Designing an antibody Fv against a PC4 domain protein

The target is the transcriptional coactivator p15 (PC4) C-terminal domain-containing protein from Candidatus Bipolaricaulota.

Target sequence: MDNERVIVEFERGAGQKVVVRQTEFRGKAYLDLRQFFQGDDGQWLPTKKGVSLPWELRAALIEALQKEEP

Starting Fv, with VH and VL each numbered sequentially: VH: QVQLQQSGPRLVRPSQTLSLTCAISGDSVSSPGRTWSWIRQSPSRGLEWLGRTSYYGRWENDYAVSVKSRITVNPDTSRNQFTLQLNSVTPEDTALYYCARALLVGPFPREYFAYWGQGTLVTVSS VL: QSALTQPASVSGSPGQSITISCTGTSSALGDHVAVSWYQQHPDKAPKVLLYEDDKRGSGVSSRFSGSKSGNTASLTISGLQAEDQADYHCSSDGLNDGEVFGGGTKLTVL

Backbone model:
Amino acid sequence: MDNERVIVEFERGAGQKVVVRQTEFRGKAYLDLRQFFQGDDGQWLPTKKGVSLPWELRAALIEALQKEEP
Amino acid sequence: QVQLQQSGPRLVRPSQTLSLTCAISGDSVSSPGRTWSWIRQSPSRGLEWLGRTSYYGRWENDYAVSVKSRITVNPDTSRNQFTLQLNSVTPEDTALYYCARALLVGPFPREYFAYWGQGTLVTVSS
Amino acid sequence: QSALTQPASVSGSPGQSITISCTGTSSALGDHVAVSWYQQHPDKAPKVLLYEDDKRGSGVSSRFSGSKSGNTASLTISGLQAEDQADYHCSSDGLNDGEVFGGGTKLTVL
Repeated sequence: MDNERVIVEFERGAGQKVVVRQTEFRGKAYLDLRQFFQGDDGQWLPTKKGVSLPWELRAALIEALQKEEP
Repeated sequence: QVQLQQSGPRLVRPSQTLSLTCAISGDSVSSPGRTWSWIRQSPSRGLEWLGRTSYYGRWENDYAVSVKSRITVNPDTSRNQFTLQLNSVTPEDTALYYCARALLVGPFPREYFAYWGQGTLVTVSS
Repeated sequence: QSALTQPASVSGSPGQSITISCTGTSSALGDHVAVSWYQQHPDKAPKVLLYEDDKRGSGVSSRFSGSKSGNTASLTISGLQAEDQADYHCSSDGLNDGEVFGGGTKLTVL
């Protein structure tokens, strides 16, 4: 049903972006950071370049990032 | 209908470069939503994925660790084909070589090889 | 040595059901991994049967079904027919961007 939610996107130019999203695979949720590209028809498609973290680990990631200086 | 037609020499001497070509009809090598791979098969190792080329607004290549230092996979959009070059071959590179078109499915996405070329038996021997 | 282990051979009689297993480590077959199955007749290229564990490729009979539980994927062929005699390969698109194949299983229909 609703197995994907976009959290934020970062433009990279030239028909490229990085998408941060919650997505589902086999009933488990993931925090996914992935490169997307824009095809000839204007649709954004995921690439194999990305990583997925089990969704329950996102709080630890947020905490780790918040300890780092800008 | 998508077809993959392979060509290239069937005998290569040790230390030389193995070169194969996969011509595509019914699809474009730069089409989104699929990738283009070389896979080989031998009695001792079974099916072994070697590498792929993919168009994500730019050409990107990925290679198996076992051959990474010796392999190149190149797209050719003008001829609608892609090639394999495997340098410094030894008799252990003797195998039946396939090109394959993978479709991408799911959110990560994952590959499955929906279309295969006819296969080319390459023998590496003195 | 493959990261995916299949039995070398299995056999069955026409009309029976058989199951071919594919086992591996969590990195090769864990929850985040999708498994594909390929059929290969002698002197022919492999043909996709299943992808994403249990989805059938185009034109593939419903006699072929798949499942995955823990670090084991299974291909089940029901109503065995003579033309099912072939080699069967599992594969996974795991943690790295590469593909891994099992060693293959030769199915004999007696």

All structures and binding effects here are predicted by computation, not measured in a laboratory.

1. Would VH P32M/Y56T with VL V33D be preferred over the starting design, our first reference? VH P32 rests on target F37 and L45, VH Y56 contacts target Q16, F37 and T47, and the VL V33 backbone hydrogen-bonds to target R26. No; neither is predicted to bind better, so the reference stays. Both new VH residues still reach target F37, which may cushion the loss of the L45, T47 and R26 contacts.

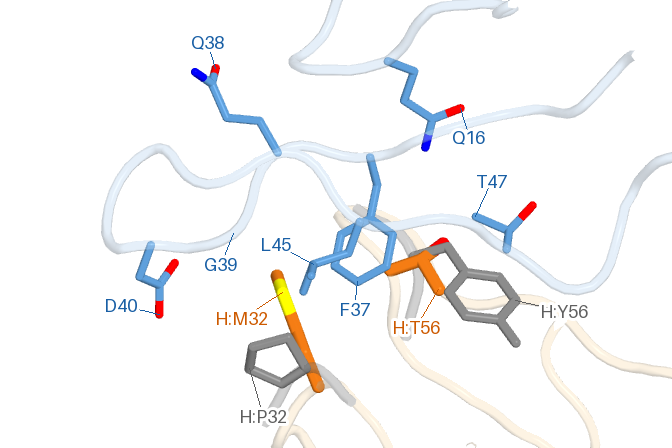
VH P32M/Y56T near target Q16, F37 and T47, with old side chains gray, new ones orange and target residues blue. In every panel, a dashed line is a polar contact in that particular model; the text follows the consensus of the predictions, so the two can differ.

2. Hypothetically, would VL H32K/D53I make binding worse or better? VL H32 lies against target Y30, and VL D53 forms a salt bridge with target R26. Better, by prediction, and this becomes the reference. The lysine keeps that contact and hydrogen-bonds to the target S52 backbone, while the isoleucine covers target F25 and R26. VL D54 takes over the R26 salt bridge, and VH E60 gains one with target K49. The likely benefit is added nonpolar contact with charge pairing preserved.

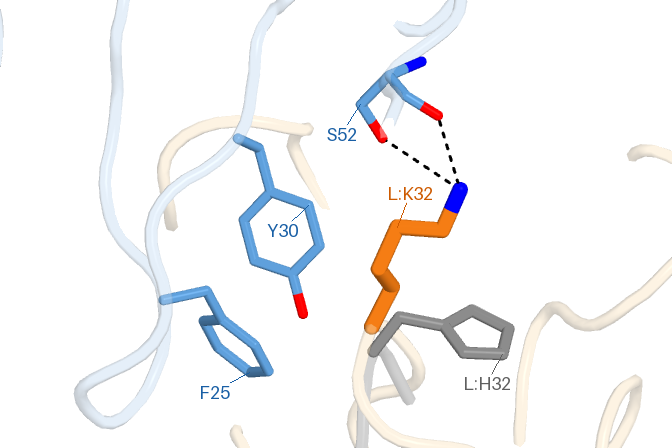
VL H32K beside target F25, Y30 and S52.

3. How does VH R52Q with VL V33D/D54E alter recognition? VH R52 sits against the like-charged target K48, VL V33 grazes target F25, and VL D54 pairs with target R26. Predicted recognition worsens. VL D33 now pairs with R26 as VL E54 lets go, and VH Q52 hardly reaches K48. Salt bridges appear elsewhere, but the one from VL D31 to target K28 breaks, possibly outweighing those gains.

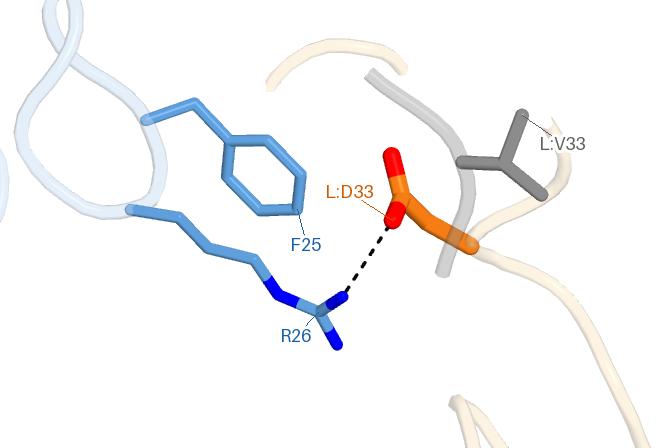
VL V33D beside target F25 and R26.

4. Does binding survive VH P32K with VL D31W/D54Y intact? VH P32 touches target F37, G39 and D40, while the two VL aspartates pair with target K28 and R26. No, it is predicted to weaken. The lysine hydrogen-bonds to the target Q38 backbone, but neither aromatic residue settles on the target, and VL K32 loses its contacts. Leaving two basic target residues without their partners is a plausible cost.

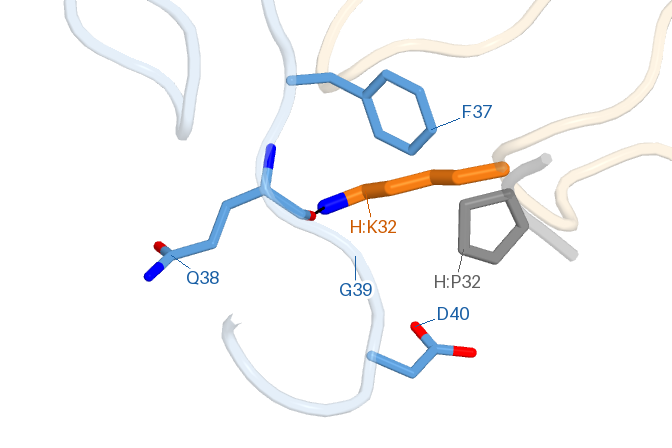
VH P32K near target F37, Q38, G39 and D40.

5. Can you tell me whether VH P32Y/Y56K binds more tightly or more loosely than the reference? Both original residues lean on target F37, and VH Y56 also contacts target T47 and Q16. More loosely, the prediction says. The new tyrosine adds target L45, but backbone hydrogen bonds vanish between VH position 56 and target Q16, and between VH P109 and target K48. A lysine may also be unwelcome near this basic stretch.

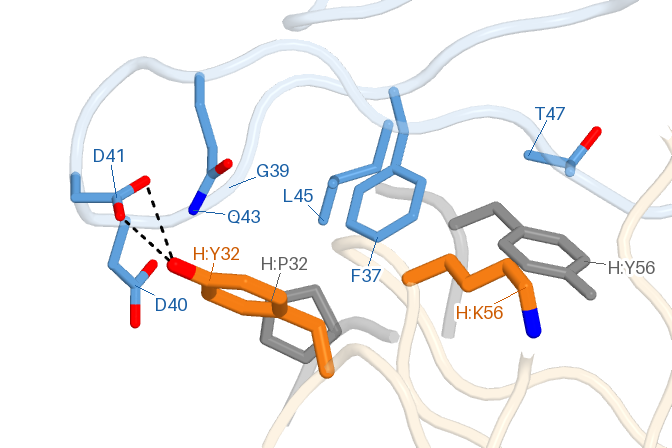
VH P32Y/Y56K around target F37, L45 and T47.

6. Which direction does binding move with VH P107E/E111Y and VL V33D? VH P107 lies on target T23 and F25, its backbone bonded to target R21; VH E111 meets target K48, and VL V33 skims F25. Sharply downward, in the prediction. No reliable bound arrangement emerges, so contacts cannot explain why. Perhaps CDR-H3 needs the proline's rigidity or the glutamate's charge near K48.

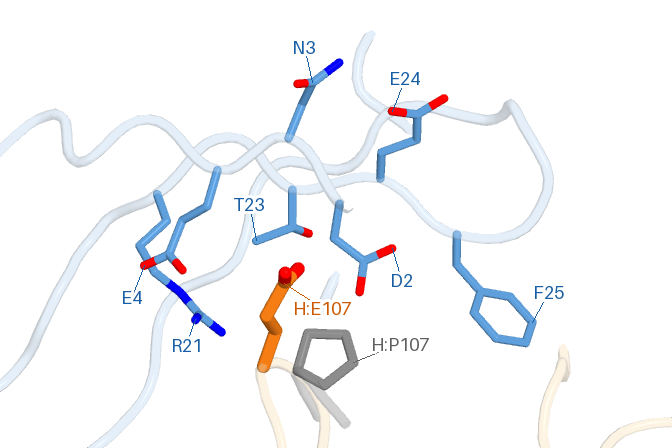
VH P107E with target R21, T23 and F25.

7. Would VH F108K with VL E52V be preferred for engaging the target? VH F108 nestles among target T23, F25, Y30, D32, R34 and S52, while VL E52 only brushes target F25 and R26. No; predicted binding is about equal, and the reference stands. The lysine keeps just a backbone hydrogen bond to R34. VL V52 and VH R110 now press on target F25, which may compensate for the missing ring.

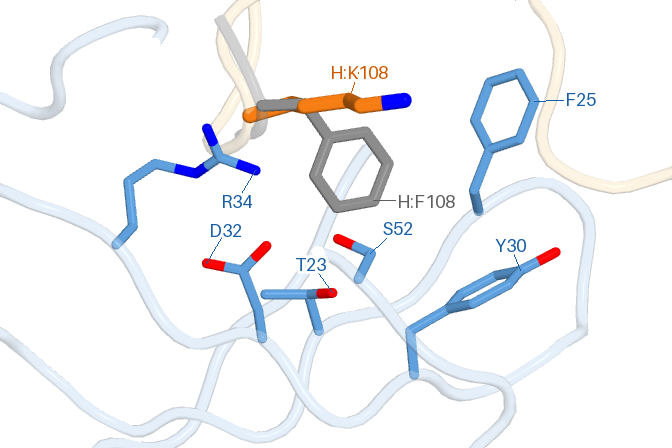
VH F108K among target F25, Y30, D32 and R34.

8. Suppose we make VL D31R/I53T/D93F: is binding worse or better? The aspartates pair with target K28 and K48, and the isoleucine covers target F25 and R26. Far worse, as computed, with no trustworthy structure to inspect. Removing two negative charges and adding a positive one probably suits this basic surface poorly.

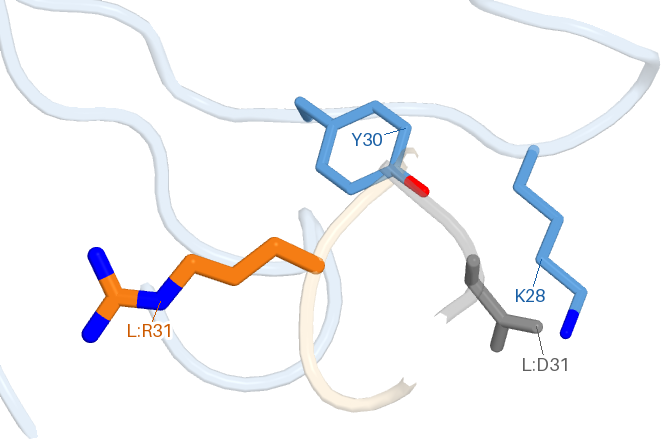
VL D31R near target K28 and Y30, with the candidate laid onto the reference's pose.

9. What does VH G33L/Y56E/V105T do to recognition? Of the three, only VH Y56 has steady contacts, with target Q16, F37 and T47. Predicted recognition improves, and this candidate becomes the reference. VH E56 keeps F37 and T47 and hydrogen-bonds to the target K48 backbone. VH L33 just reaches target L45 and P46, and VH T105 makes no lasting contact. An acid near target K48 and K49 plausibly helps, though its effect is not isolated, and the gain comes despite VL D93 losing its bridge to K48.

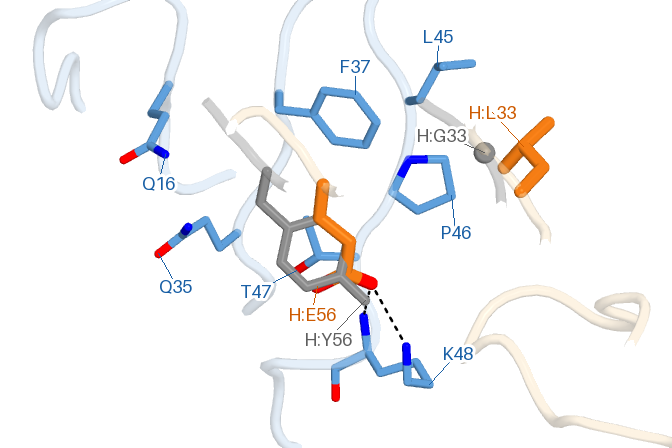
VH G33L/Y56E near target F37, L45, P46, T47 and K48.

10. Does binding come through VH P109L/R110H intact? VH P109 lies along target T47 and K48, and VH R110 has no stable partner. Yes, and it is predicted to improve, so both mutations enter the reference. The leucine spans target P46 to K48, with a backbone hydrogen bond to K48, and the histidine meets target F25. VH L33 also closes on P46. Fuller packing seems to outweigh VH F108 parting from target R34.

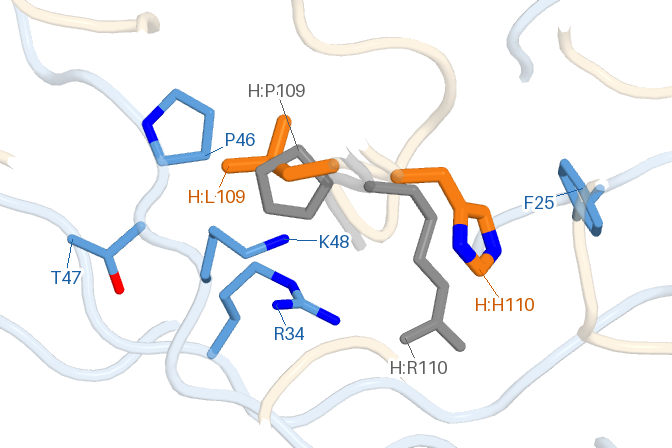
VH P109L/R110H with target F25, P46, T47 and K48.

11. Would you expect VH P107V with VL E52W to bind more tightly or more loosely? Both current residues touch target F25, and the proline also contacts target R21 and T23. More loosely, unfortunately, in the model. Both replacements reach target D2, but the valine leaves F25, VH F108 leaves T23, and VH P32 leaves target F37. The new contacts may come at the expense of the existing fit.

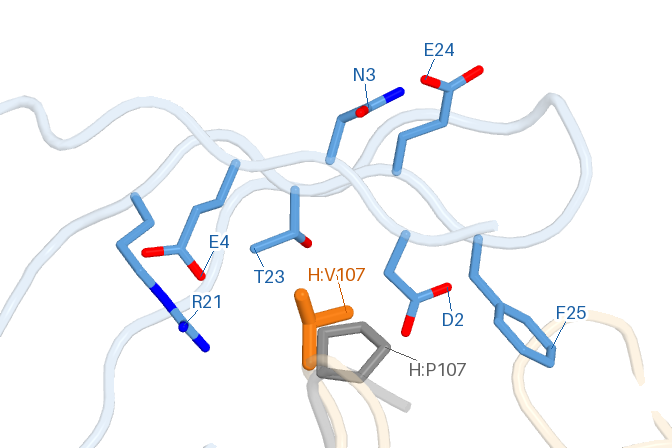
VH P107V near target D2, R21, T23 and F25.

12. Which way does binding move with VH P32W and VL K32I? The proline sits on target F37 and L45, and the lysine contacts target Y30 and S52. Nowhere; predicted binding stays about flat, and we keep the reference. The tryptophan adds target T47, K48 and a hydrogen bond to the P46 backbone. However, VL I32 cannot make the S52 hydrogen bond and VH L33 slips off P46, so gains and losses may cancel.

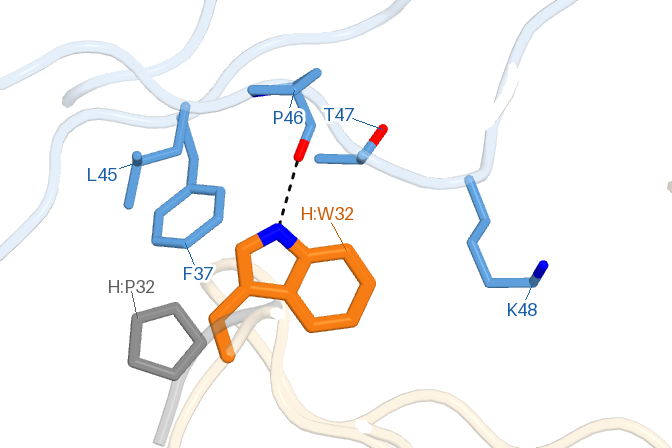
VH P32W beside target F37, L45, P46, T47 and K48.

13. Would VH E56Y/L109G be preferred over the reference? The glutamate contacts target F37, T47 and the K48 backbone, and the leucine covers target P46 to K48. No, the reference is predicted to bind far better. The tyrosine trades the K48 hydrogen bond for one to target Q16, while the glycine keeps only its backbone bond to K48. Lost packing and a floppier loop are likely costs, though the two mutations cannot be separated.

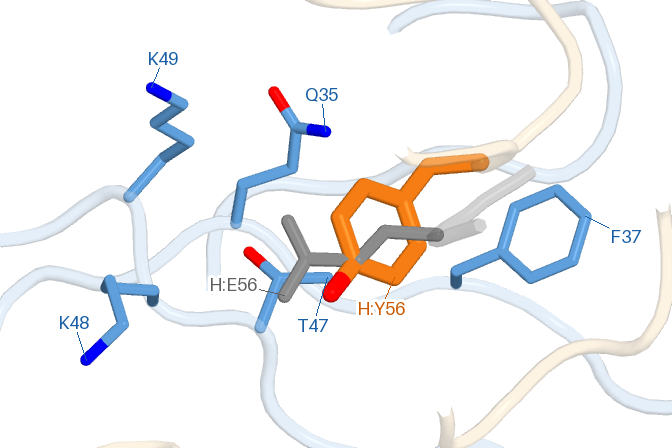
VH E56Y near target F37, T47, K48 and K49.

14. Would VH E56R/P107Y with VL A34Y make a worse binder or a better one? VH E56 bonds to the target K48 backbone, VH P107 contacts target R21, T23 and F25, and VL A34 scarcely meets F25. Much worse, by prediction, and the candidate cannot be placed reliably on the target. Charge repulsion and crowding by two large rings are possible causes, with no contacts to confirm them.

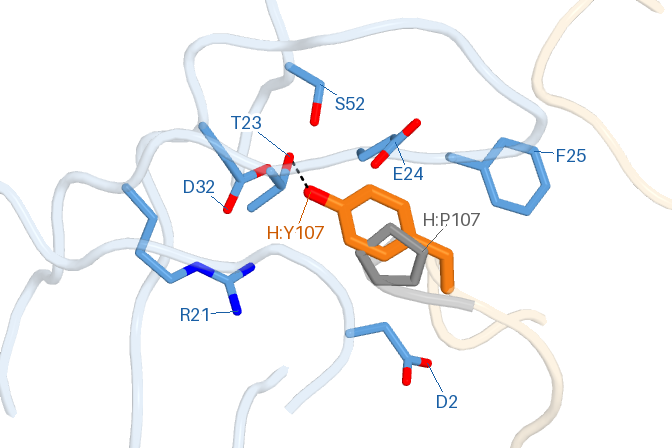
VH P107Y with target R21, T23 and F25.

15. How does VH A114D with VL V33G change recognition? The alanine has no steady contact, and the valine only grazes target F25. Predicted recognition is essentially unchanged, so the reference stays. Both replacements remain peripheral, which probably explains the tolerance, although VH P107 loses its hydrogen bond to target R21 and VH F108 leaves target T23.

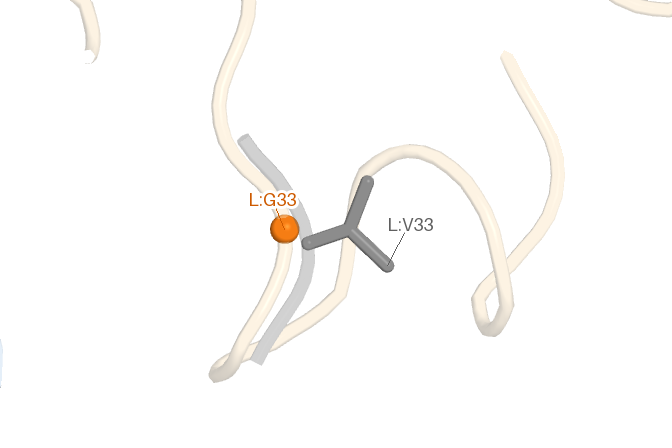
VL V33G, with no target residue near enough to draw.

The best design overall is candidate 10, which carries VH G33L/Y56E/V105T/P109L/R110H and VL H32K/D53I. It is predicted to bind far better than the start, with a confidently modelled interface.

Final sequence: VH: QVQLQQSGPRLVRPSQTLSLTCAISGDSVSSPLRTWSWIRQSPSRGLEWLGRTSYEGRWENDYAVSVKSRITVNPDTSRNQFTLQLNSVTPEDTALYYCARALLTGPFLHEYFAYWGQGTLVTVSS VL: QSALTQPASVSGSPGQSITISCTGTSSALGDKVAVSWYQQHPDKAPKVLLYEIDKRGSGVSSRFSGSKSGNTASLTISGLQAEDQADYHCSSDGLNDGEVFGGGTKLTVL

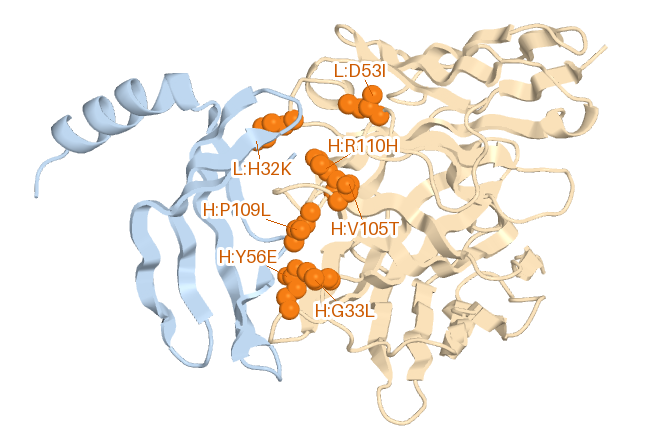
The final complex, with the target pale blue, the binder pale orange and side chains that differ from the start as orange spheres.

So what does this target want? The predictions favor acids facing its basic residues: VL D31 at target K28, VL D54 at target R26, VH E60 at target K49 and VH E56 by the target K48 backbone. They also favor packing on two patches. Around target F25 and Y30 sit the rings of VH P107, F108 and H110, with nonpolar VL I53 nearby and the long VL K32 reaching the target S52 backbone. Across target F37 and L45 to K48 lie the nonpolar VH P32, L33 and L109.

Because mutations always come in groups, each single preference is an inference. Still, predicted binding falls in every candidate that replaces VH P107, breaks the VL D31 salt bridge, puts a positive charge at VH 56 or shrinks VH 109 to glycine, so these are the changes to avoid. Replacing VH F108 can be tolerated despite its broad contacts, and no candidate with a larger residue at VH 32 brings a predicted gain.